Designing a nanobody against TusB

The target is the sulfurtransferase complex subunit TusB from Ferrimonas: MSSLASLPTLHTLSQICANPDALMQQLRYRNNGDPVLLLQDAVLMAQQPRFSDSLNQLQLYILNDDLVARGVTIAPNVNATIIDYSQFVQLTLNTQQQVAW

The starting nanobody, numbered sequentially rather than by an antibody scheme: QVQLVESGGGLVQAGGSLRLACIASGRTISTISMAWFRQAPGKEREFVAAITADGLLTYYGESVKGRFTISRDNAKNTVYLQMNRLKPEDTAVYFCAALERVLTYDITEEDVDFWGQGTQVTVSS

Modelled complex:
Amino acid sequence: MSSLASLPTLHTLSQICANPDALMQQLRYRNNGDPVLLLQDAVLMAQQPRFSDSLNQLQLYILNDDLVARGVTIAPNVNATIIDYSQFVQLTLNTQQQVAW
Amino acid sequence: QVQLVESGGGLVQAGGSLRLACIASGRTISTISMAWFRQAPGKEREFVAAITADGLLTYYGESVKGRFTISRDNAKNTVYLQMNRLKPEDTAVYFCAALERVLTYDITEEDVDFWGQGTQVTVSS
């Protein structure tokens, strides 16, 4: 496991953004190497092709429970790691801090 | 478009250790998830371990948990499998695998986009 001093910041989103530019503006304080996790209604962006190019610029994680709850199928060209709650815990342990937007 | 070449296999006594390496060429692996699978004679390929592109999550098959460790070195375009406390039932051909579009907690052969050629690990009793 990497030392805590070298760990990235986990950025979480719980709400859908109006458009891809708004998404990238919301994440403007993200450093290179910081993961992004979609939770709750934010997972809806992953099914919309207009977001796919922006989402593919991110180290993207999506909580499976929120996809299932909303009946979301991820758009064909989105690259993401789909995680359960235990993996969410692992992700928080491997990041220095967690920031919600 | 990526070629994966495994090394580090061989014959080892039960209780011993081996470290497998998988060197990628043709493209960087820094943006893709990597995994190890294995296939014993007469059996289907079985998931062993995986690591996400950023290295923040690792996954292990139940039979290897606590004994095997997957890691990656993106600067060397290489993924490793450290295998400790080896048992005869670990005898198999071990395959490196790349997963471009990742579904990481239920990983099967069908999720794999590129396979290596495999390296033999034989554990004697």

Every structure and every effect on binding described here is computed, not measured.

Problem: What happens to binding when the binder carries V102A and Y105L?

Solution: Binding probably improves, and this becomes the best design so far. In CDR3, V102 only grazes target A80 and I82, whereas alanine packs against target N79, A80 and T81 and makes a backbone hydrogen bond to N79. L105 gives up tyrosine's hydrogen bond to target N64 but packs against N64 and I82 through D84. Smaller side chains may let the loop settle closer, though neither substitution is tested alone.

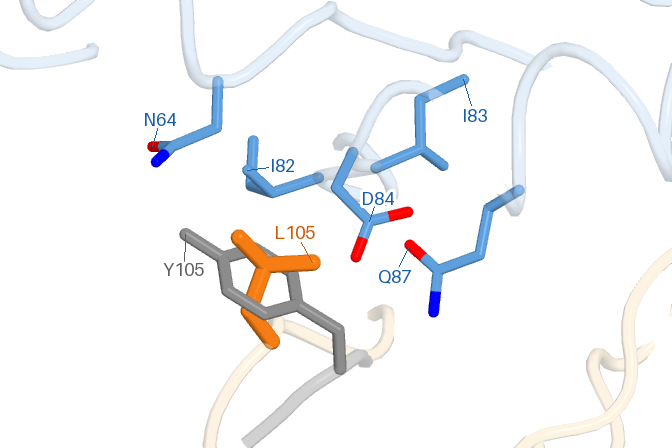
Y105L beside target N64, I82, I83, D84 and Q87, with the old side chain gray, the new one orange and target residues blue. These views use one predicted model apiece and draw its polar contacts as dashes; the text counts only contacts that most of the models share.

Problem: What's the verdict on Y59F with L105V?

Solution: Unfavourable, with weaker predicted binding. In CDR2, F59 rests on target Q87 just as tyrosine does. V105, however, only brushes the surface that leucine covers, so it may be too short.

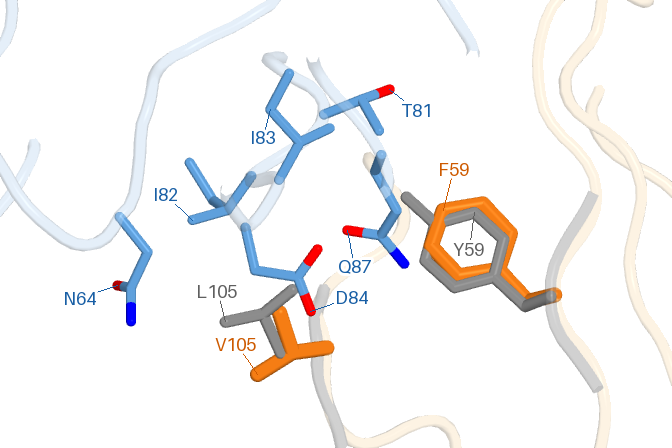
L105V and Y59F with target N64, I82, I83, D84 and Q87.

Problem: What is the expected effect of D54T with A102D?

Solution: It is expected to diminish binding greatly. No reliable binding arrangement emerges, so the new contacts are unknown. The substitutions remove an aspartate that hydrogen-bonds to target Q59 and Y61, and put a charge where alanine fits against target N79 through T81. Either could be costly.

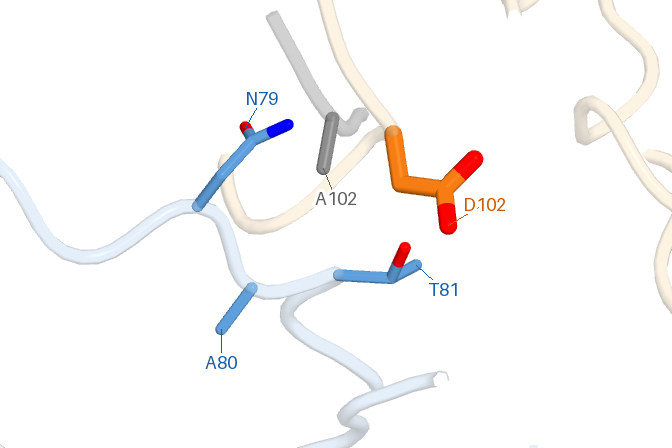
A102D laid onto the earlier design's pose, beside target N79, A80 and T81.

Problem: Do T58S and R101K compromise binding relative to the best design so far?

Solution: Yes, severely, in the prediction. Binder T58 hydrogen-bonds to target Q90 through both backbone and side chain. Serine keeps a hydroxyl yet makes neither bond, perhaps because threonine's methyl helps orient the residue. Binder position 101 has little contact either way, and binder D54 loses its bond to target Q59.

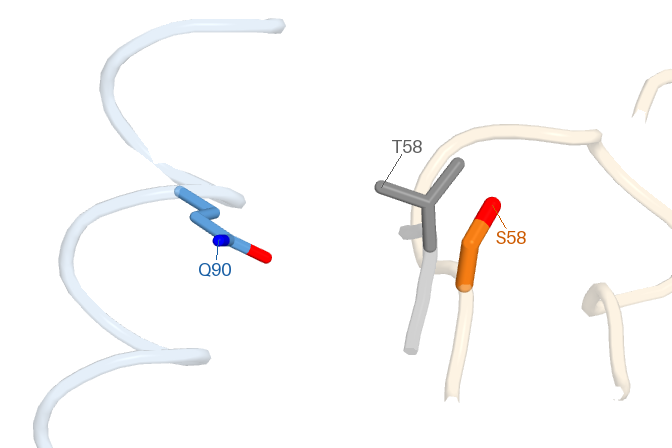
T58S beside target Q90.

Problem: In which direction do D54N and Y59H push binding?

Solution: Sharply downward, by prediction. N54 trades aspartate's bonds to target Q59 and Y61 for one to the backbone of target N56, while H59 leaves target Q87 for Y61 and T81. Binder A102 also loses its hold on target N79 and A80. The new contacts apparently fail to replace the old.

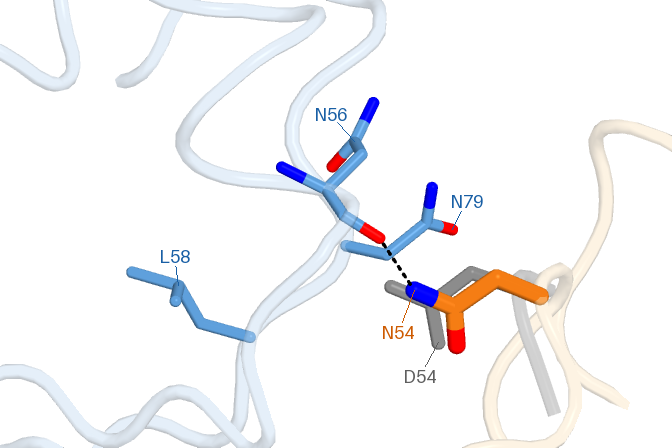
D54N with target N56, L58 and N79, the old binder laid onto the new pose.

Problem: What happens to binding with T58R and A102D?

Solution: It probably deteriorates badly, and the complex cannot be placed with confidence. A102D has now accompanied this result twice, which suggests that its close-fitting site dislikes a carboxylate. Still, a long arginine replacing the threonine bonded to target Q90 could also be responsible.

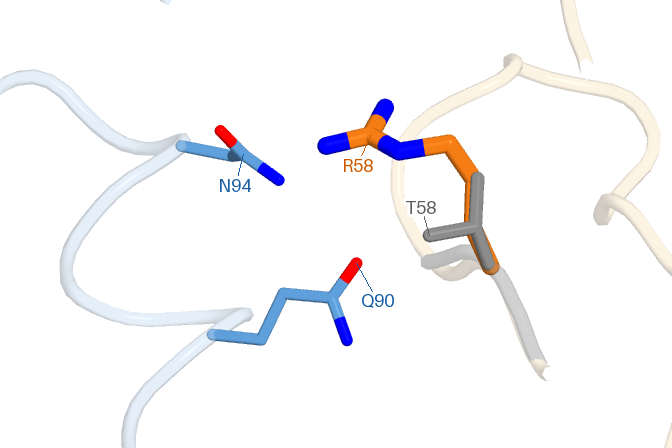
T58R laid onto the earlier design's pose, near target Q90 and N94.

Problem: What's the verdict on L56I with E100D?

Solution: Strongly unfavourable for predicted binding. Binder L56 lies in a nonpolar patch formed by target P8, P35 and L91. Isoleucine, branching nearer the backbone, loses P8 but keeps the backbone bond to target N94. D100 loses only a glancing contact with target N79. Leucine's shape may matter, although with new bonds forming elsewhere, the contacts hardly explain so large a drop.

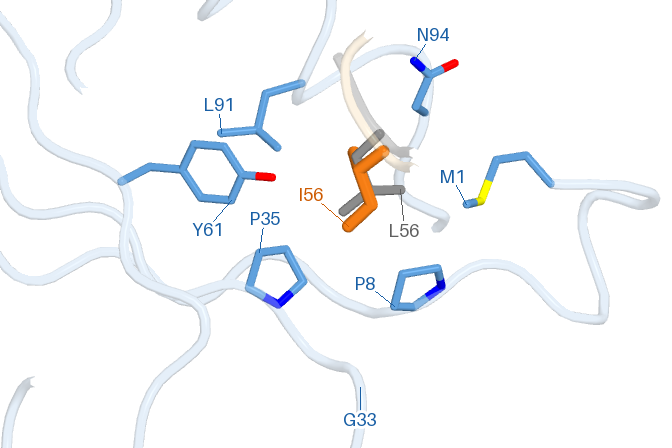
L56I among target P8, P35, L91 and N94.

Problem: What is the expected effect of T58P with L105Y?

Solution: Binding is expected to fall steeply, with no trustworthy pose. Proline lacks both the backbone NH and the hydroxyl of threonine, so it plausibly disrupts bonding to target Q90. Tyrosine is accommodated at 105 in the starting binder, making proline the likelier culprit.

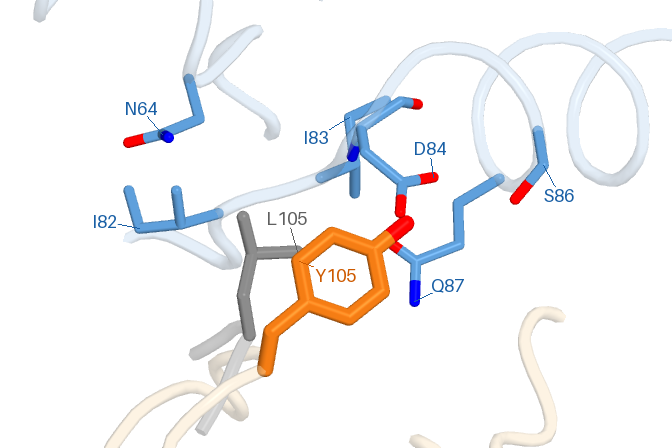
L105Y laid onto the earlier design's pose, near target N64, I82, I83, D84 and Q87.

Problem: Do Y59S and L103V compromise binding?

Solution: No, they are a predicted improvement, and both are carried forward. V103 keeps leucine's backbone-to-backbone bond with target I82 and adds one with A80. Valine favours extended backbones, which may suit pairing with this target strand. S59 has no lasting contact. The binder also shifts: its T52 bonds to target Y61 and its S30 to target Q59, while its T58 releases target Q90.

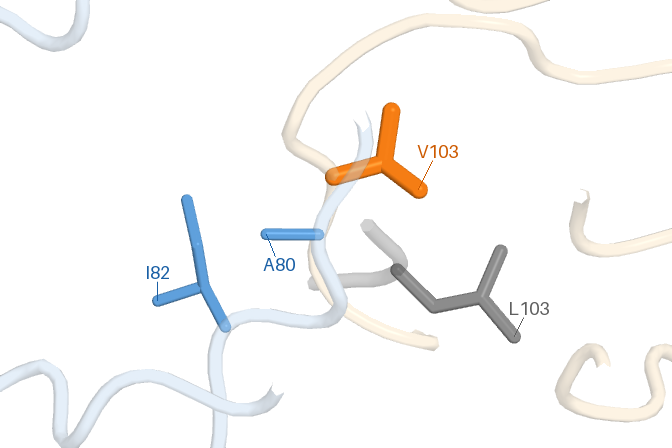
L103V with target A80 and I82, the old binder laid onto the new pose.

Problem: In which direction do V103I and T104F push binding?

Solution: The prediction is downward. I103 packs against target I82 but loses both of valine's backbone bonds. F104 takes over the bond to I82 and contacts target T81 and Q87, while binder A102 loses a backbone bond to target V78. The larger residues seem to disturb the alignment of CDR3 along the strand.

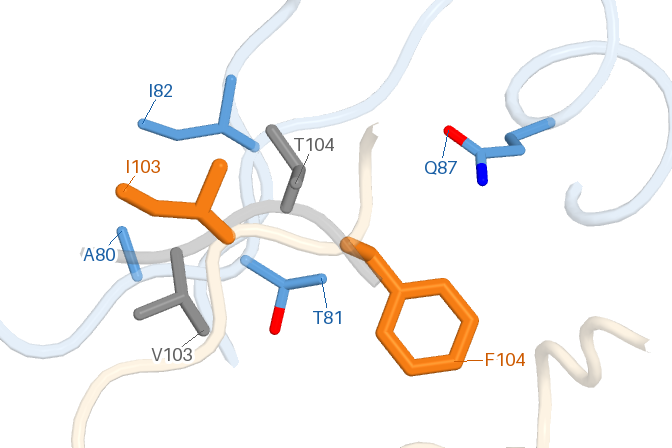
V103I and T104F with target A80, T81, I82 and Q87.

Problem: What happens to binding with T31N and D54E?

Solution: It probably stays level, and the best design so far is retained. In CDR1, N31 gains a backbone bond to target N79. The longer E54 keeps its charge but loses the bond to target Y61, lying against G33 and Q59 instead. Gain and loss may cancel.

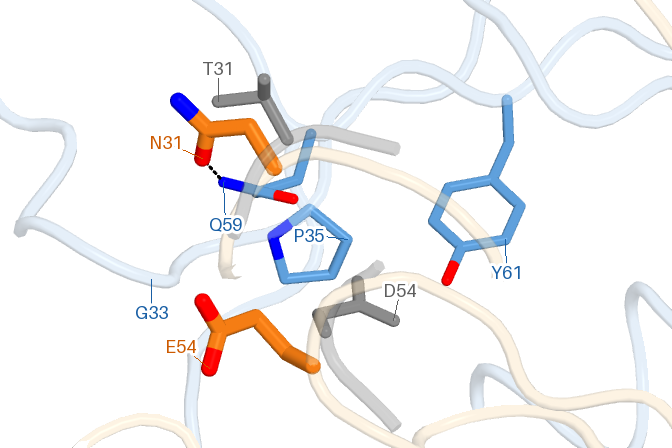
D54E and T31N with target G33, P35, Q59 and Y61.

Problem: What's the verdict on D54S with T104V?

Solution: Unfavourable, with much weaker predicted binding. S54 hydrogen-bonds to target Q59 and Y61, but V104, lacking threonine's hydroxyl, moves from target I82 to T81. The binder shifts and its T52 loses target Y61. Keeping bonds at one position apparently cannot secure the whole interface.

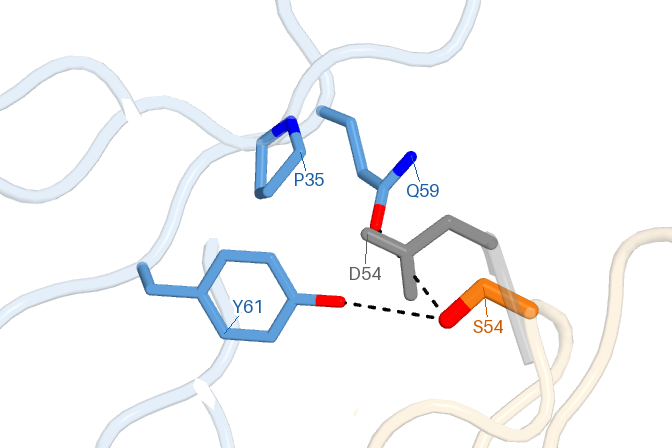
D54S beside target P35, Q59 and Y61.

Problem: What is the expected effect of V103I with T104V?

Solution: It is expected to diminish binding substantially. I103 again lacks the backbone bonds to target A80 and I82, and V104 again moves to target T81. Binder T58 regains target Q90 in the shifted pose, but that seems too little to offset the lost strand pairing.

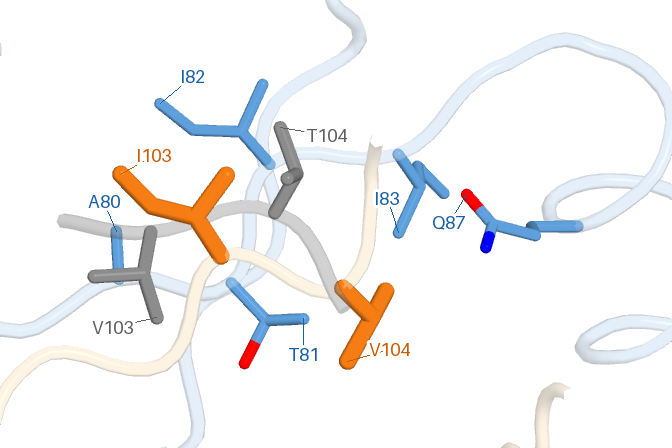
T104V and V103I along target A80 through I83 and Q87.

Problem: Do I32L and L56T compromise binding?

Solution: Yes, the model has them compromising it heavily. L32 loses only a faint contact with target N79. T56 hydrogen-bonds to target Y61 but abandons P8, P35 and L91, and the binder shifts. A small polar residue is probably a poor replacement for leucine on that nonpolar patch.

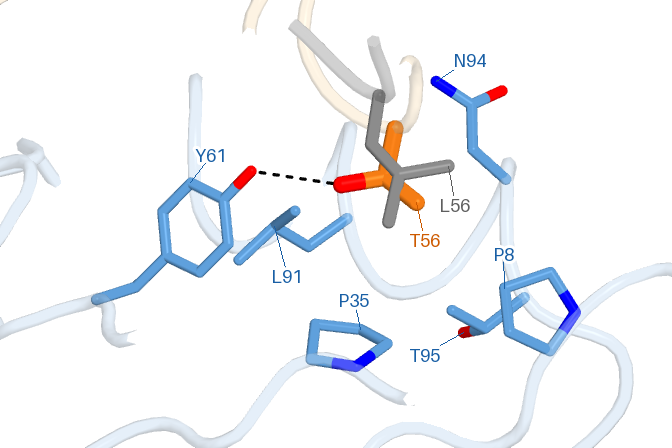
L56T among target P8, P35, Y61, L91 and N94.

Problem: In which direction do I32L and D54R push binding?

Solution: Downward, as modelled. L32 again makes no stable contact. R54 reverses the charge and lies against target Q59, losing both packing and hydrogen bonding with Y61. Glutamate also loses that bond in a variant that holds level, so this loss alone may not explain the decline.

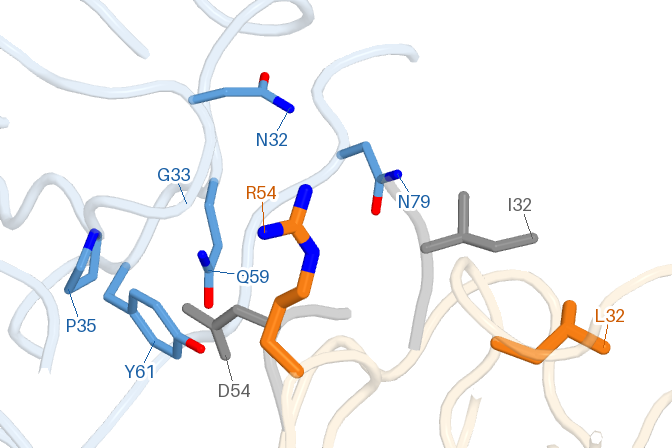
D54R and I32L with target P35, Q59, Y61 and N79.

Problem: What happens to binding with S33R and T52V?

Solution: It probably deteriorates. R33 reaches from CDR1 to hydrogen-bond with target N79, T81 and the A80 backbone. V52 keeps threonine's packing but has no hydroxyl for target Y61, and binder D54 stops packing on that ring. The loosened hold on Y61, or the cost of confining an arginine, may outweigh the added bonds.

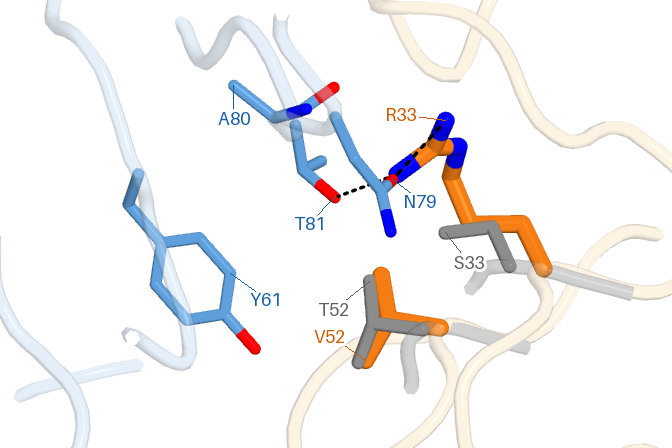
T52V and S33R with target Y61, N79, A80 and T81.

Problem: What's the verdict on A53G with D54N?

Solution: Very unfavourable, with far weaker computed binding. G53, like alanine, scarcely meets target Q59. N54 keeps the bond to target Y61 and adds a backbone bond to Q59, so the contacts do not explain the result. Lost charge or a more flexible CDR2 might contribute.

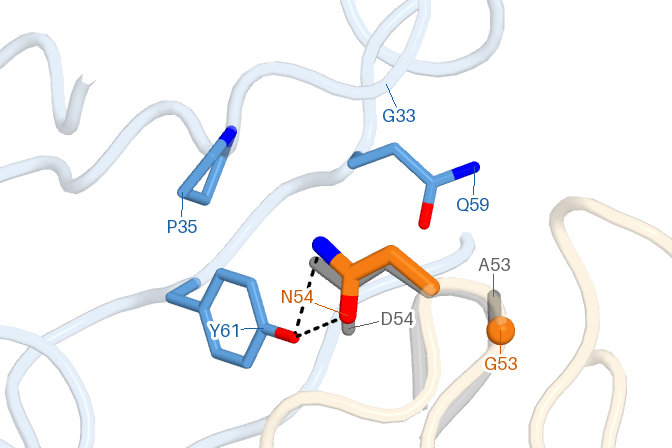
D54N and A53G with target G33, P35, Q59 and Y61.

Problem: What is the expected effect of L57V with S59Y?

Solution: It is expected to enhance binding, and both substitutions are kept. V57 still packs against target Y61, Q87 and L91 but no longer Q90. The restored Y59 rests on target Q87 and now hydrogen-bonds to the I82 backbone. As the binder shifts, its T58 regains both bonds to target Q90 and its D54 the bond to target Q59. The smaller valine may make room for this arrangement.

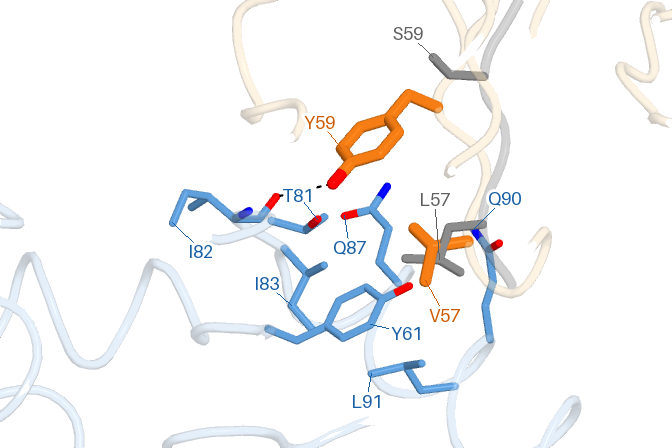
L57V and S59Y with target Y61, I82, Q87, Q90 and L91.

This variant is the best overall, with a confidently modelled interface and far better predicted binding than the start. It differs from the start by L57V, V102A, L103V and Y105L.

Its sequence is: QVQLVESGGGLVQAGGSLRLACIASGRTISTISMAWFRQAPGKEREFVAAITADGLVTYYGESVKGRFTISRDNAKNTVYLQMNRLKPEDTAVYFCAALERAVTLDITEEDVDFWGQGTQVTVSS

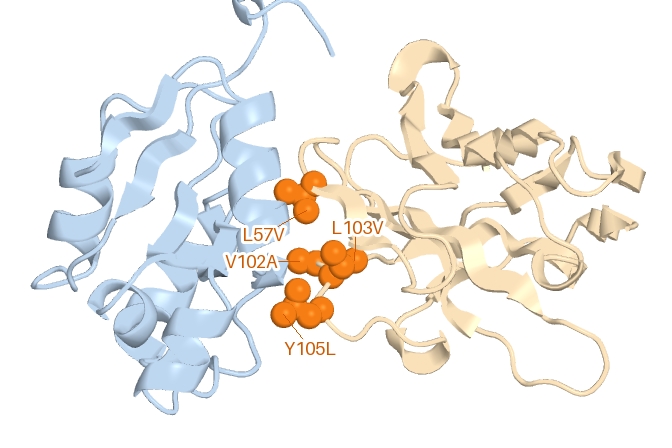
The final complex, with the target pale blue, the binder pale orange and side chains that differ from the start as orange spheres.

What does TusB want from a binder? The predictions favour an interface carried by CDR2 and CDR3, though paired substitutions leave each individual preference an inference. In CDR2, they favour polar T52 and acidic D54 bonding to target Y61, with D54 also reaching target Q59. Leucine suits position 56, covering target P8, P35 and L91, beside a compact valine at 57. Threonine at 58 bonds to target Q90, and tyrosine at 59 links target Q87 and I82.

In CDR3, they favour residues that lie close along target N79 through D84: a small alanine at 102, valine at 103 for backbone pairing with target I82, threonine at 104, and the nonpolar reach of leucine at 105. They disfavour variants that put a charge at 102, enlarge 103 and 104 together, shorten 105, strip the hydroxyl from 52 or 104, remove the acid at 54, or replace L56 or T58.